# Side-chain replacements in a minibinder against an ArpU family regulator

Target, an ArpU family transcriptional regulator from Limosilactobacillus fermentum: MSGLLFKDIDRHATAWRVIKFLDRPLDHYLAMSGKNRADLKSPILDSQPKGTPSGNANENRMVNIWLAGQVVDCVALAMQHSRKQCQDVLLGQYTVDEMSNNELAEALHLSTTTFTERKQEALNEFADRFEYWITKRGLTGEVPDLHVYR

Starting minibinder, 86 residues: SPDMQTLIEFVRSIVRAFDENSDNDKRLDLAFMAYNKYKDQTDDEAVLDDIEAVMDLLYEARSDAEELEEAAEKLREYLKELEAAQ

Here is the predicted structure of the unmutated complex.
Amino acid sequence: MSGLLFKDIDRHATAWRVIKFLDRPLDHYLAMSGKNRADLKSPILDSQPKGTPSGNANENRMVNIWLAGQVVDCVALAMQHSRKQCQDVLLGQYTVDEMSNNELAEALHLSTTTFTERKQEALNEFADRFEYWITKRGLTGEVPDLHVYR
Amino acid sequence: SPDMQTLIEFVRSIVRAFDENSDNDKRLDLAFMAYNKYKDQTDDEAVLDDIEAVMDLLYEARSDAEELEEAAEKLREYLKELEAAQ
Repeated sequence: MSGLLFKDIDRHATAWRVIKFLDRPLDHYLAMSGKNRADLKSPILDSQPKGTPSGNANENRMVNIWLAGQVVDCVALAMQHSRKQCQDVLLGQYTVDEMSNNELAEALHLSTTTFTERKQEALNEFADRFEYWITKRGLTGEVPDLHVYR
Repeated sequence: SPDMQTLIEFVRSIVRAFDENSDNDKRLDLAFMAYNKYKDQTDDEAVLDDIEAVMDLLYEARSDAEELEEAAEKLREYLKELEAAQ
């Protein structure tokens, strides 16, 4: 009960928000940072970035490129630091492999029902891990919170 | 078309889930299963946008039983329109 001040997370809606984030906005962040979905499997340095780029009209484009790179790093860290069963789903569907739900369920030897439950669990773990990395890198407020509360 | 048939089957599956169940958590679980099943059956961006819009409608209404019943009614009407267009 030490978390009595924490809001109740709506796990269905959170999973849906994570899906939407990973399906389309992620591609924009990848493109802006010069990365691709294969890079989400690569090791990421855990260091805190130093200094914020200065902001004028021409430098706003450079700030956006820097932010996109930070967001992509946080995505990769969230996936790679997830529990193995959740990581298998996240990397299997949202990196370069582009596996369908049926293909991934078969590869993991899971029934459709069990796979759906595992996917919801994986998406919610991603929301938790992503919040940690976004906060650790000082990016709170630069990307939407992926948690949806009741 | 096969893409439109995918959309029809998706919406039909959700309407069935709502008609056959009164538990809103069960309804949303079944909707998520339908989403996972049918999104992989089409590459048509307009159909994928419509599938996403249906899921948005359900999740926006999820916390209020009256809003969720209104969403279900909108989907029943939408399904009738889709079927009539075929």

The site was largely helical. Binder helix 2 ran past target His12, Ile19, Thr116 and Asn101. Binder helix 3 covered target Trp16 and formed salt bridges with target Asp10, Lys20 and Arg24.

All structures and effects on binding were computed by a prediction model rather than measured. Each variant was made from, and compared with, the running best, initially the starting design.

## Phe32Gln/Asn36Ser/Tyr59Gln

Predicted affinity fell sharply. Binder Phe32 had rested against target Ile19 and Thr116, and binder Tyr59 against target His12, Ala13 and Trp16, while binder Asn36 supplied hydrogen bonds. The variant could not be placed reliably. Losing both rings may have removed important packing, but their roles were not isolated.

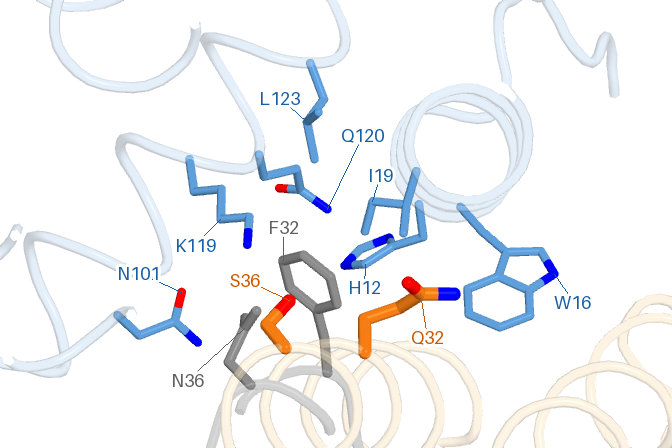
Phe32Gln and Asn36Ser near target Ile19, Asn101 and Lys119, with old side chains gray, new ones orange and target residues blue. The close-ups each come from a single predicted structure, whose polar contacts are dashed; the text follows the consensus of the predictions, so the two can differ.

## Asp56Glu

This replacement was computed to be strongly unfavorable. Binder Asp56 had formed a hydrogen bond with target Trp16 and a salt bridge with target Lys20; with glutamate, no dependable complex emerged. Because the charge was retained, the extra methylene probably put the carboxylate out of position.

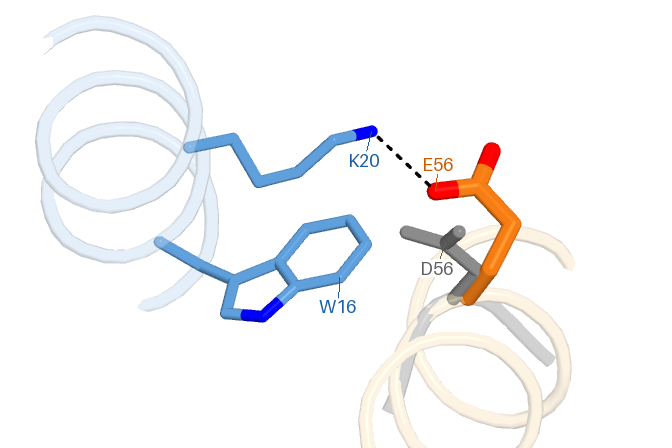
Asp56Glu beside target Trp16 and Lys20.

## Asn36Ser

Predicted affinity was lower. Binder Asn36 had hydrogen-bonded to target Asn101 and Lys119, whereas serine, probably too short, kept no consistent contact. Binder Arg62 also lost target Ala13 and Tyr149, although binder Glu45 gained a salt bridge to target Arg24.

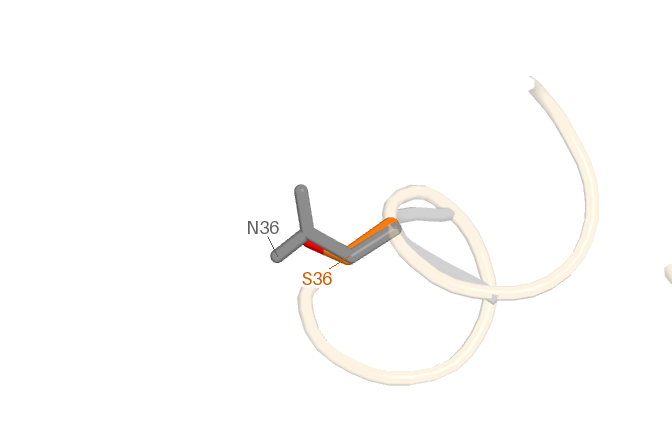
Asn36Ser, with the old binder superimposed on the new pose.

## Ala31Val/Asp49Glu/Ala72Val

The variant greatly underperformed in silico, and its position on the target was uncertain. Binder Asp49 had paired with target Arg24, while neither alanine made lasting target contact. The longer acid may have disturbed that pairing, or the valines may have crowded the binder's fold.

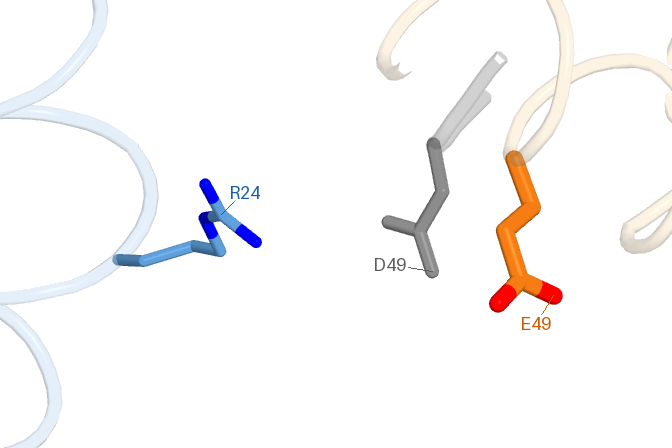
Asp49Glu beside target Arg24.

## Met33Ser/Asp56Phe/Tyr59Pro

Predicted affinity was far lower, with no reliable binding geometry. The replacements shortened a side chain lying against target Thr116, removed the carboxylate serving target Trp16 and Lys20, and put proline into binder helix 3. Proline interrupts helical hydrogen bonding, but any of the three could have contributed.

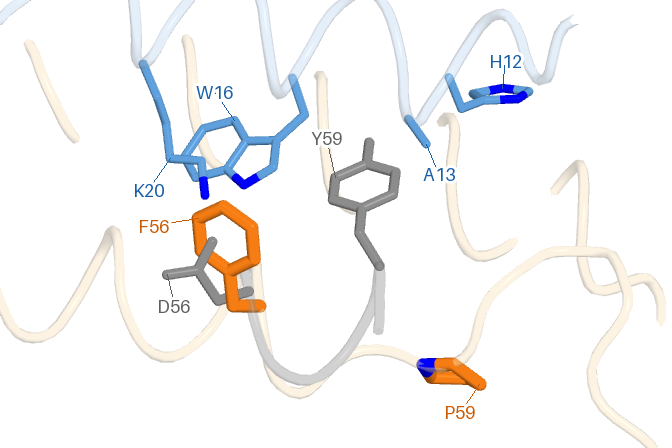
Asp56Phe and Tyr59Pro overlaid on the earlier pose, near target His12, Trp16 and Lys20.

## Phe32Tyr/Lys39Ser/Arg62Gln

This combination was computed to be highly unfavorable and gave no trustworthy complex. Binder Lys39 and Arg62 had formed salt bridges with target Asp23 and Asp10, respectively. Removing those positive charges, or adding a hydroxyl near nonpolar target Ile19, could explain the loss.

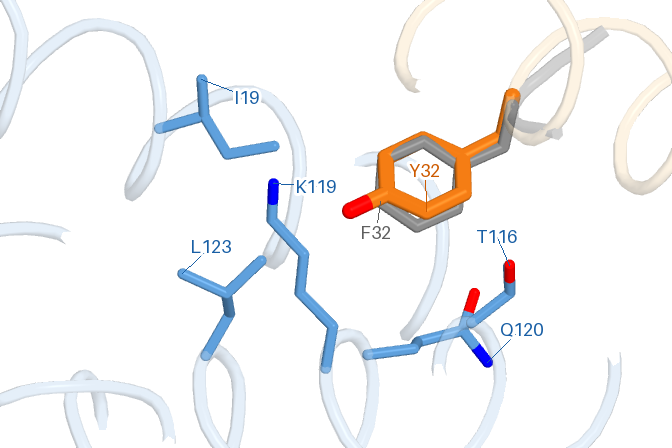
Phe32Tyr overlaid on the earlier pose, near target Ile19, Thr116 and Leu123.

## Asp29Asn/Met33Arg/Asn36Leu

Predicted affinity rose, and this variant became the running best. Binder Leu36 retained the backbone hydrogen bond to target Asn101 and packed against target Asn101, Thr116 and Lys119. Binder Arg33 kept methionine's contact with target Thr116, reached Thr112 and hydrogen-bonded to Thr113. Binder Asn29 lost the hydrogen bond to target His12. Broader packing plausibly outweighed that loss, since leucine suits the nonpolar parts of threonine and lysine, but no single replacement could be credited.

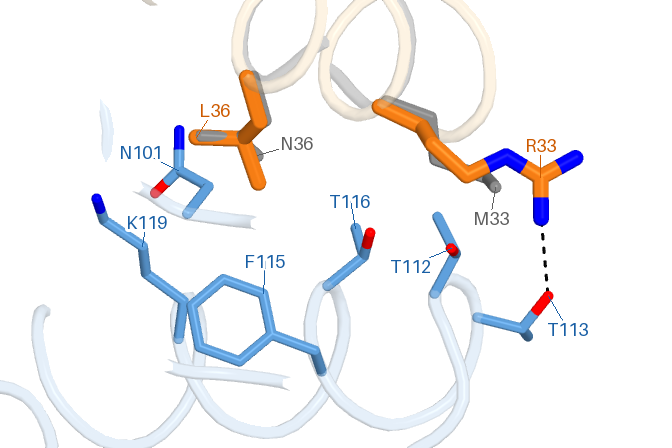
Asn36Leu and Met33Arg among target Asn101, Thr112, Thr113, Thr116 and Lys119.

## Arg33Lys/Met55Tyr/Asp56His

A steep fall in predicted affinity followed, and the new contacts could not be assigned. Binder Arg33 had bonded to target Thr113, while binder Met55 and Asp56 both met target Trp16. Larger rings may have crowded that tryptophan, and histidine lacked the negative charge to pair with target Lys20.

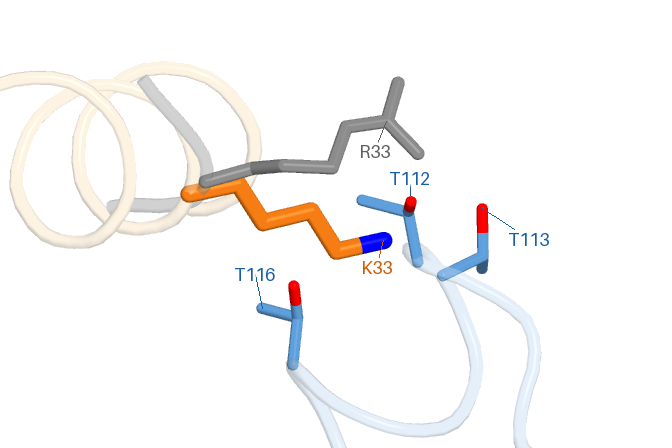
Arg33Lys overlaid on the earlier pose, beside target Thr112, Thr113 and Thr116.

## Leu36Val

Valine underperformed leucine by a wide margin in silico, leaving the binding mode unresolved. Binder Leu36 had spanned target Asn101, Thr116 and Lys119. Valine is shorter, branches nearer the backbone and favors helices less, so hydrophobicity alone appeared insufficient here.

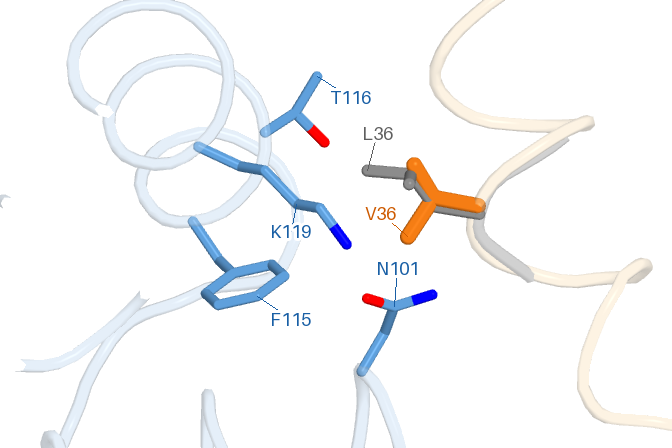
Leu36Val overlaid on the earlier pose, near target Asn101, Phe115, Thr116 and Lys119.

## Asn29Gln

Predicted affinity was higher, and the replacement was carried forward. Binder Asn29 had only grazed target Thr116. Glutamine lay against target His12 and hydrogen-bonded to both it and target Gln120, suggesting that the added methylene brought the amide within reach.

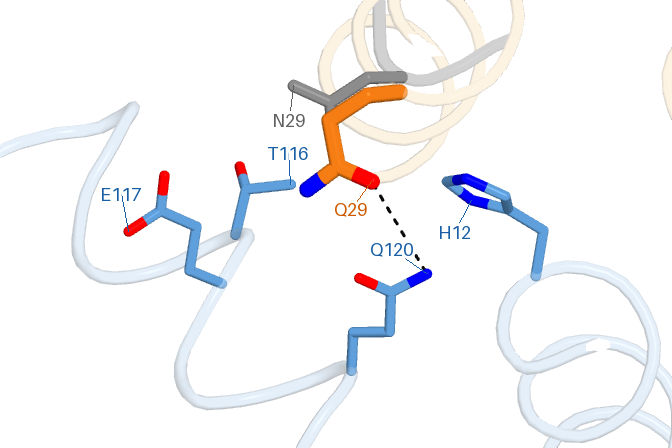
Asn29Gln near target His12, Thr116 and Gln120.

## Leu28Ile/Arg33Ile/Asp40Asn

Together these were computed to be very unfavorable. Binder Ile28 lost leucine's contact with target His12, and binder Ile33 retained only a glancing contact with target Thr116. Binder Asn40 lost aspartate's hydrogen bonds to the backbone of target Asn101 and Asn102. Contacts thus thinned along binder helix 2, apparently outweighing a salt bridge gained between binder Asp49 and target Arg24.

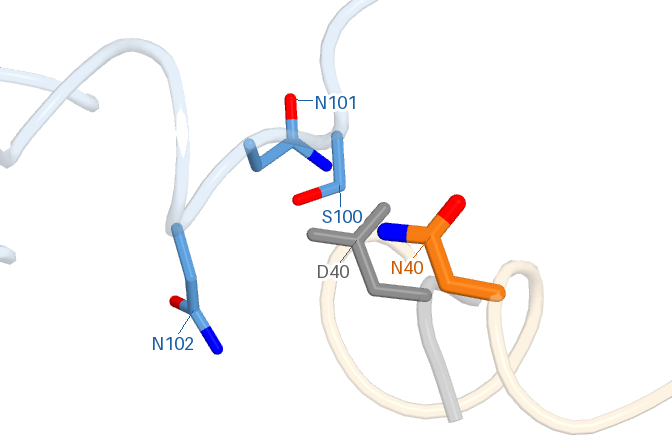
Asp40Asn beside target Ser100, Asn101 and Asn102.

## Leu36Phe/Glu52Arg/Arg62Leu

Predicted affinity fell far below that of the running best, and no credible arrangement was found. Binder Glu52 had paired with target Lys20 and Arg24, which would be expected to repel arginine. Binder Leu62 could not preserve the salt bridge to target Asp10, and phenylalanine may have overfilled leucine's place beside target Phe115.

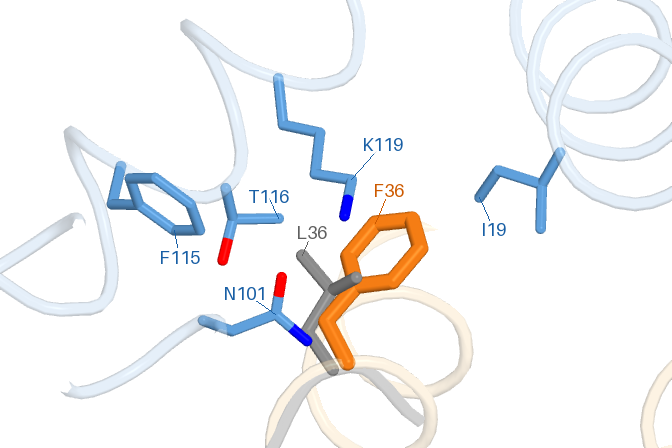
Leu36Phe overlaid on the earlier pose, near target Asn101, Phe115 and Lys119.

## Tyr35Trp/Glu52Asp/Tyr59Phe

In silico, this variant underperformed severely and could not be positioned with confidence. All three original binder residues had touched target Trp16. Each replacement kept its chemical class, which suggested that size and reach mattered around this ring.

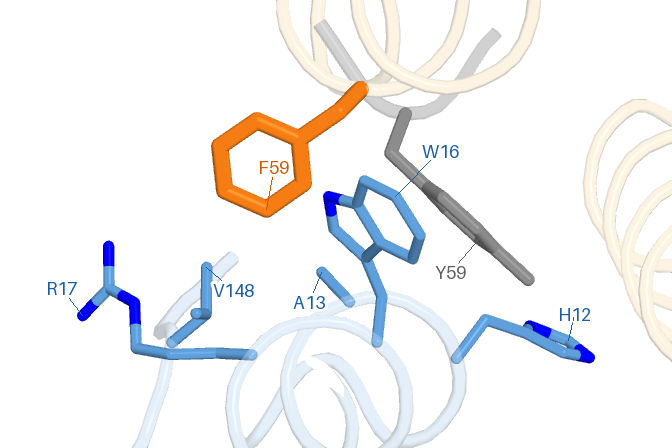
Tyr59Phe near target His12, Ala13 and Trp16.

## Gln29Asp/Tyr59Met/Arg62Ser

The variant outperformed the running best in silico and replaced it. Binder Met59 covered target His12, Ala13 and Trp16 as tyrosine had, so a ring appeared unnecessary. Binder Ser62 exchanged arginine's wider contacts, including its salt bridge, for a hydrogen bond to target Asp10, and binder Ser63 newly met target Arg150. Binder Asp29 bonded to target His12 but no longer to Gln120. These contacts did not clearly explain the gain.

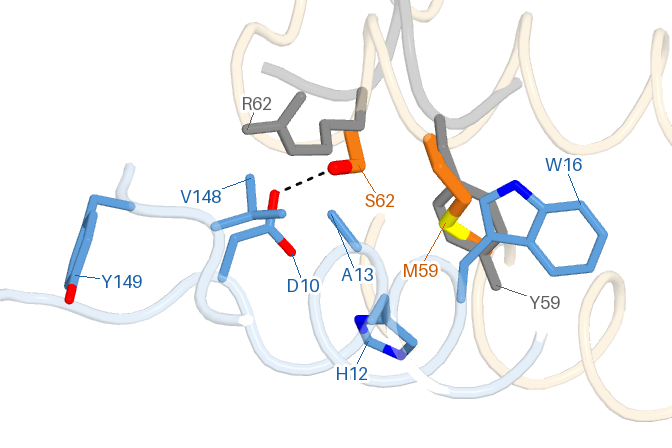
Tyr59Met and Arg62Ser near target Asp10, His12, Ala13 and Trp16.

## Asp56Ile

Predicted affinity was much lower. Isoleucine lay against target Trp16 but lost aspartate's hydrogen bond to it and the salt bridge to target Lys20. Binder Glu52 also lost its pairing with target Arg24. Nonpolar contact seemed a poor substitute for these polar interactions.

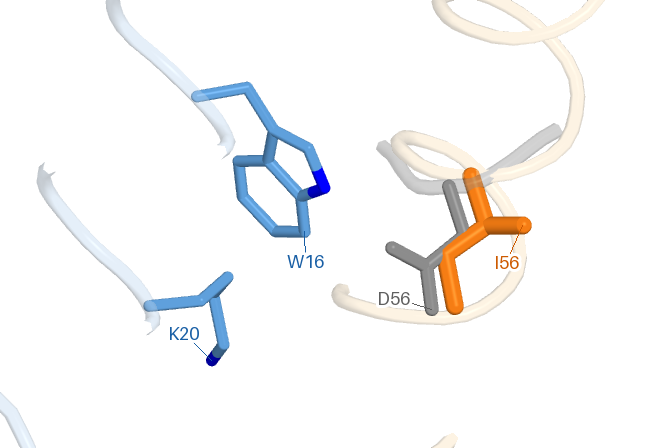
Asp56Ile beside target Trp16 and Lys20.

## Asp29Thr/Asp40Asn/Ser62Arg

This set was computed to be strongly unfavorable. Binder Thr29 lost the hydrogen bond to target His12, while binder Asp25 and Ser63 lost contact with target His12 and Arg150, respectively. Binder Asn40 still bonded to target Asn101, and binder Arg62 regained the salt bridge to target Asp10. A looser hold on the histidine may have contributed, though the contacts only partly explained so large a loss.

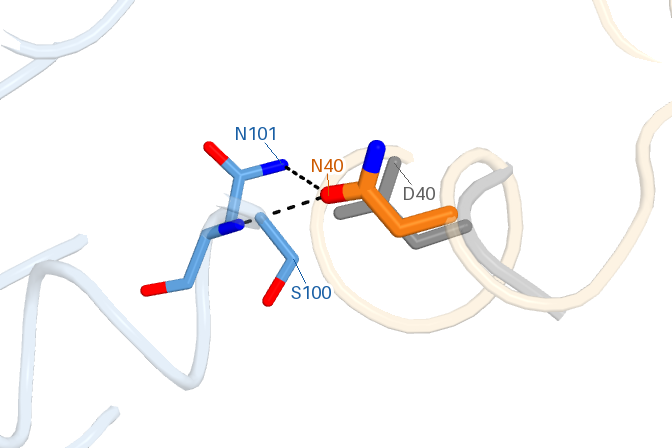
Asp40Asn beside target Ser100 and Asn101.

## Arg33Glu/Asp40Glu/Ser62Ala

Predicted affinity was essentially unchanged, and the running best was retained. Despite its opposite charge, binder Glu33 reproduced arginine's contacts with target Thr112, Thr113 and Thr116. Binder Glu40 added contact with target Asn101, and binder Asp29 gained a hydrogen bond to target Gln120, whereas binder Ala62 merely brushed target Asp10. Gains and losses may have cancelled.

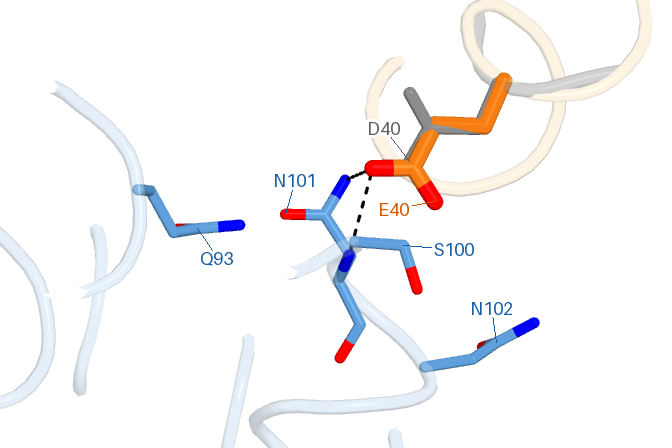
Asp40Glu near target Ser100, Asn101 and Asn102.

## The overall best: Met33Arg/Asn36Leu/Tyr59Met/Arg62Ser

Final sequence: SPDMQTLIEFVRSIVRAFDENSDNDKRLDLAFRAYLKYKDQTDDEAVLDDIEAVMDLLMEASSDAEELEEAAEKLREYLKELEAAQ

The best design came from the Gln29Asp/Tyr59Met/Arg62Ser variant and carried four net replacements, position 29 having returned to aspartate. Its predicted affinity was far higher than the starting design's, and its interface was modelled with confidence.

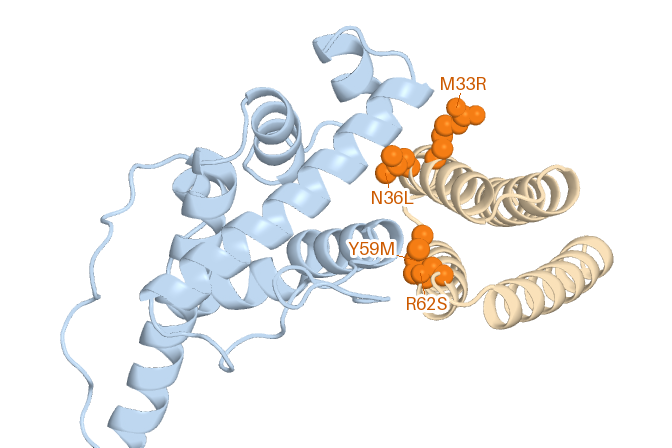
The final complex, with the target pale blue, the binder pale orange and side chains that differ from the start as orange spheres.

## What the predictions favored

On binder helix 3, the predictions favored surrounding target Trp16 with Glu52, Met55, Asp56 and Met59, assisted by Tyr35 from helix 2. Binder position 56 showed a clear preference for aspartate, bridging target Trp16 and Lys20; both a longer acid and isoleucine were strongly disfavored. Methionine at 59 and serine at 62 were favored as part of a combination.

On binder helix 2, the favored arrangement placed Phe32 against target Ile19 and Leu36 among target Asn101, Phe115, Thr116 and Lys119. Binder position 29 suited a hydrogen-bond partner for target His12, either aspartate or glutamine. Position 33 appeared to accept a long polar side chain of either charge, and position 40 an acid bonding to the backbone of target Asn101.

The predictions argued most directly against replacing binder Asp56 or shortening position 36. With less certainty, because these changes came in groups, they also disfavored proline in helix 3, bulkier rings around target Trp16, and positive charge facing target Lys20 and Arg24.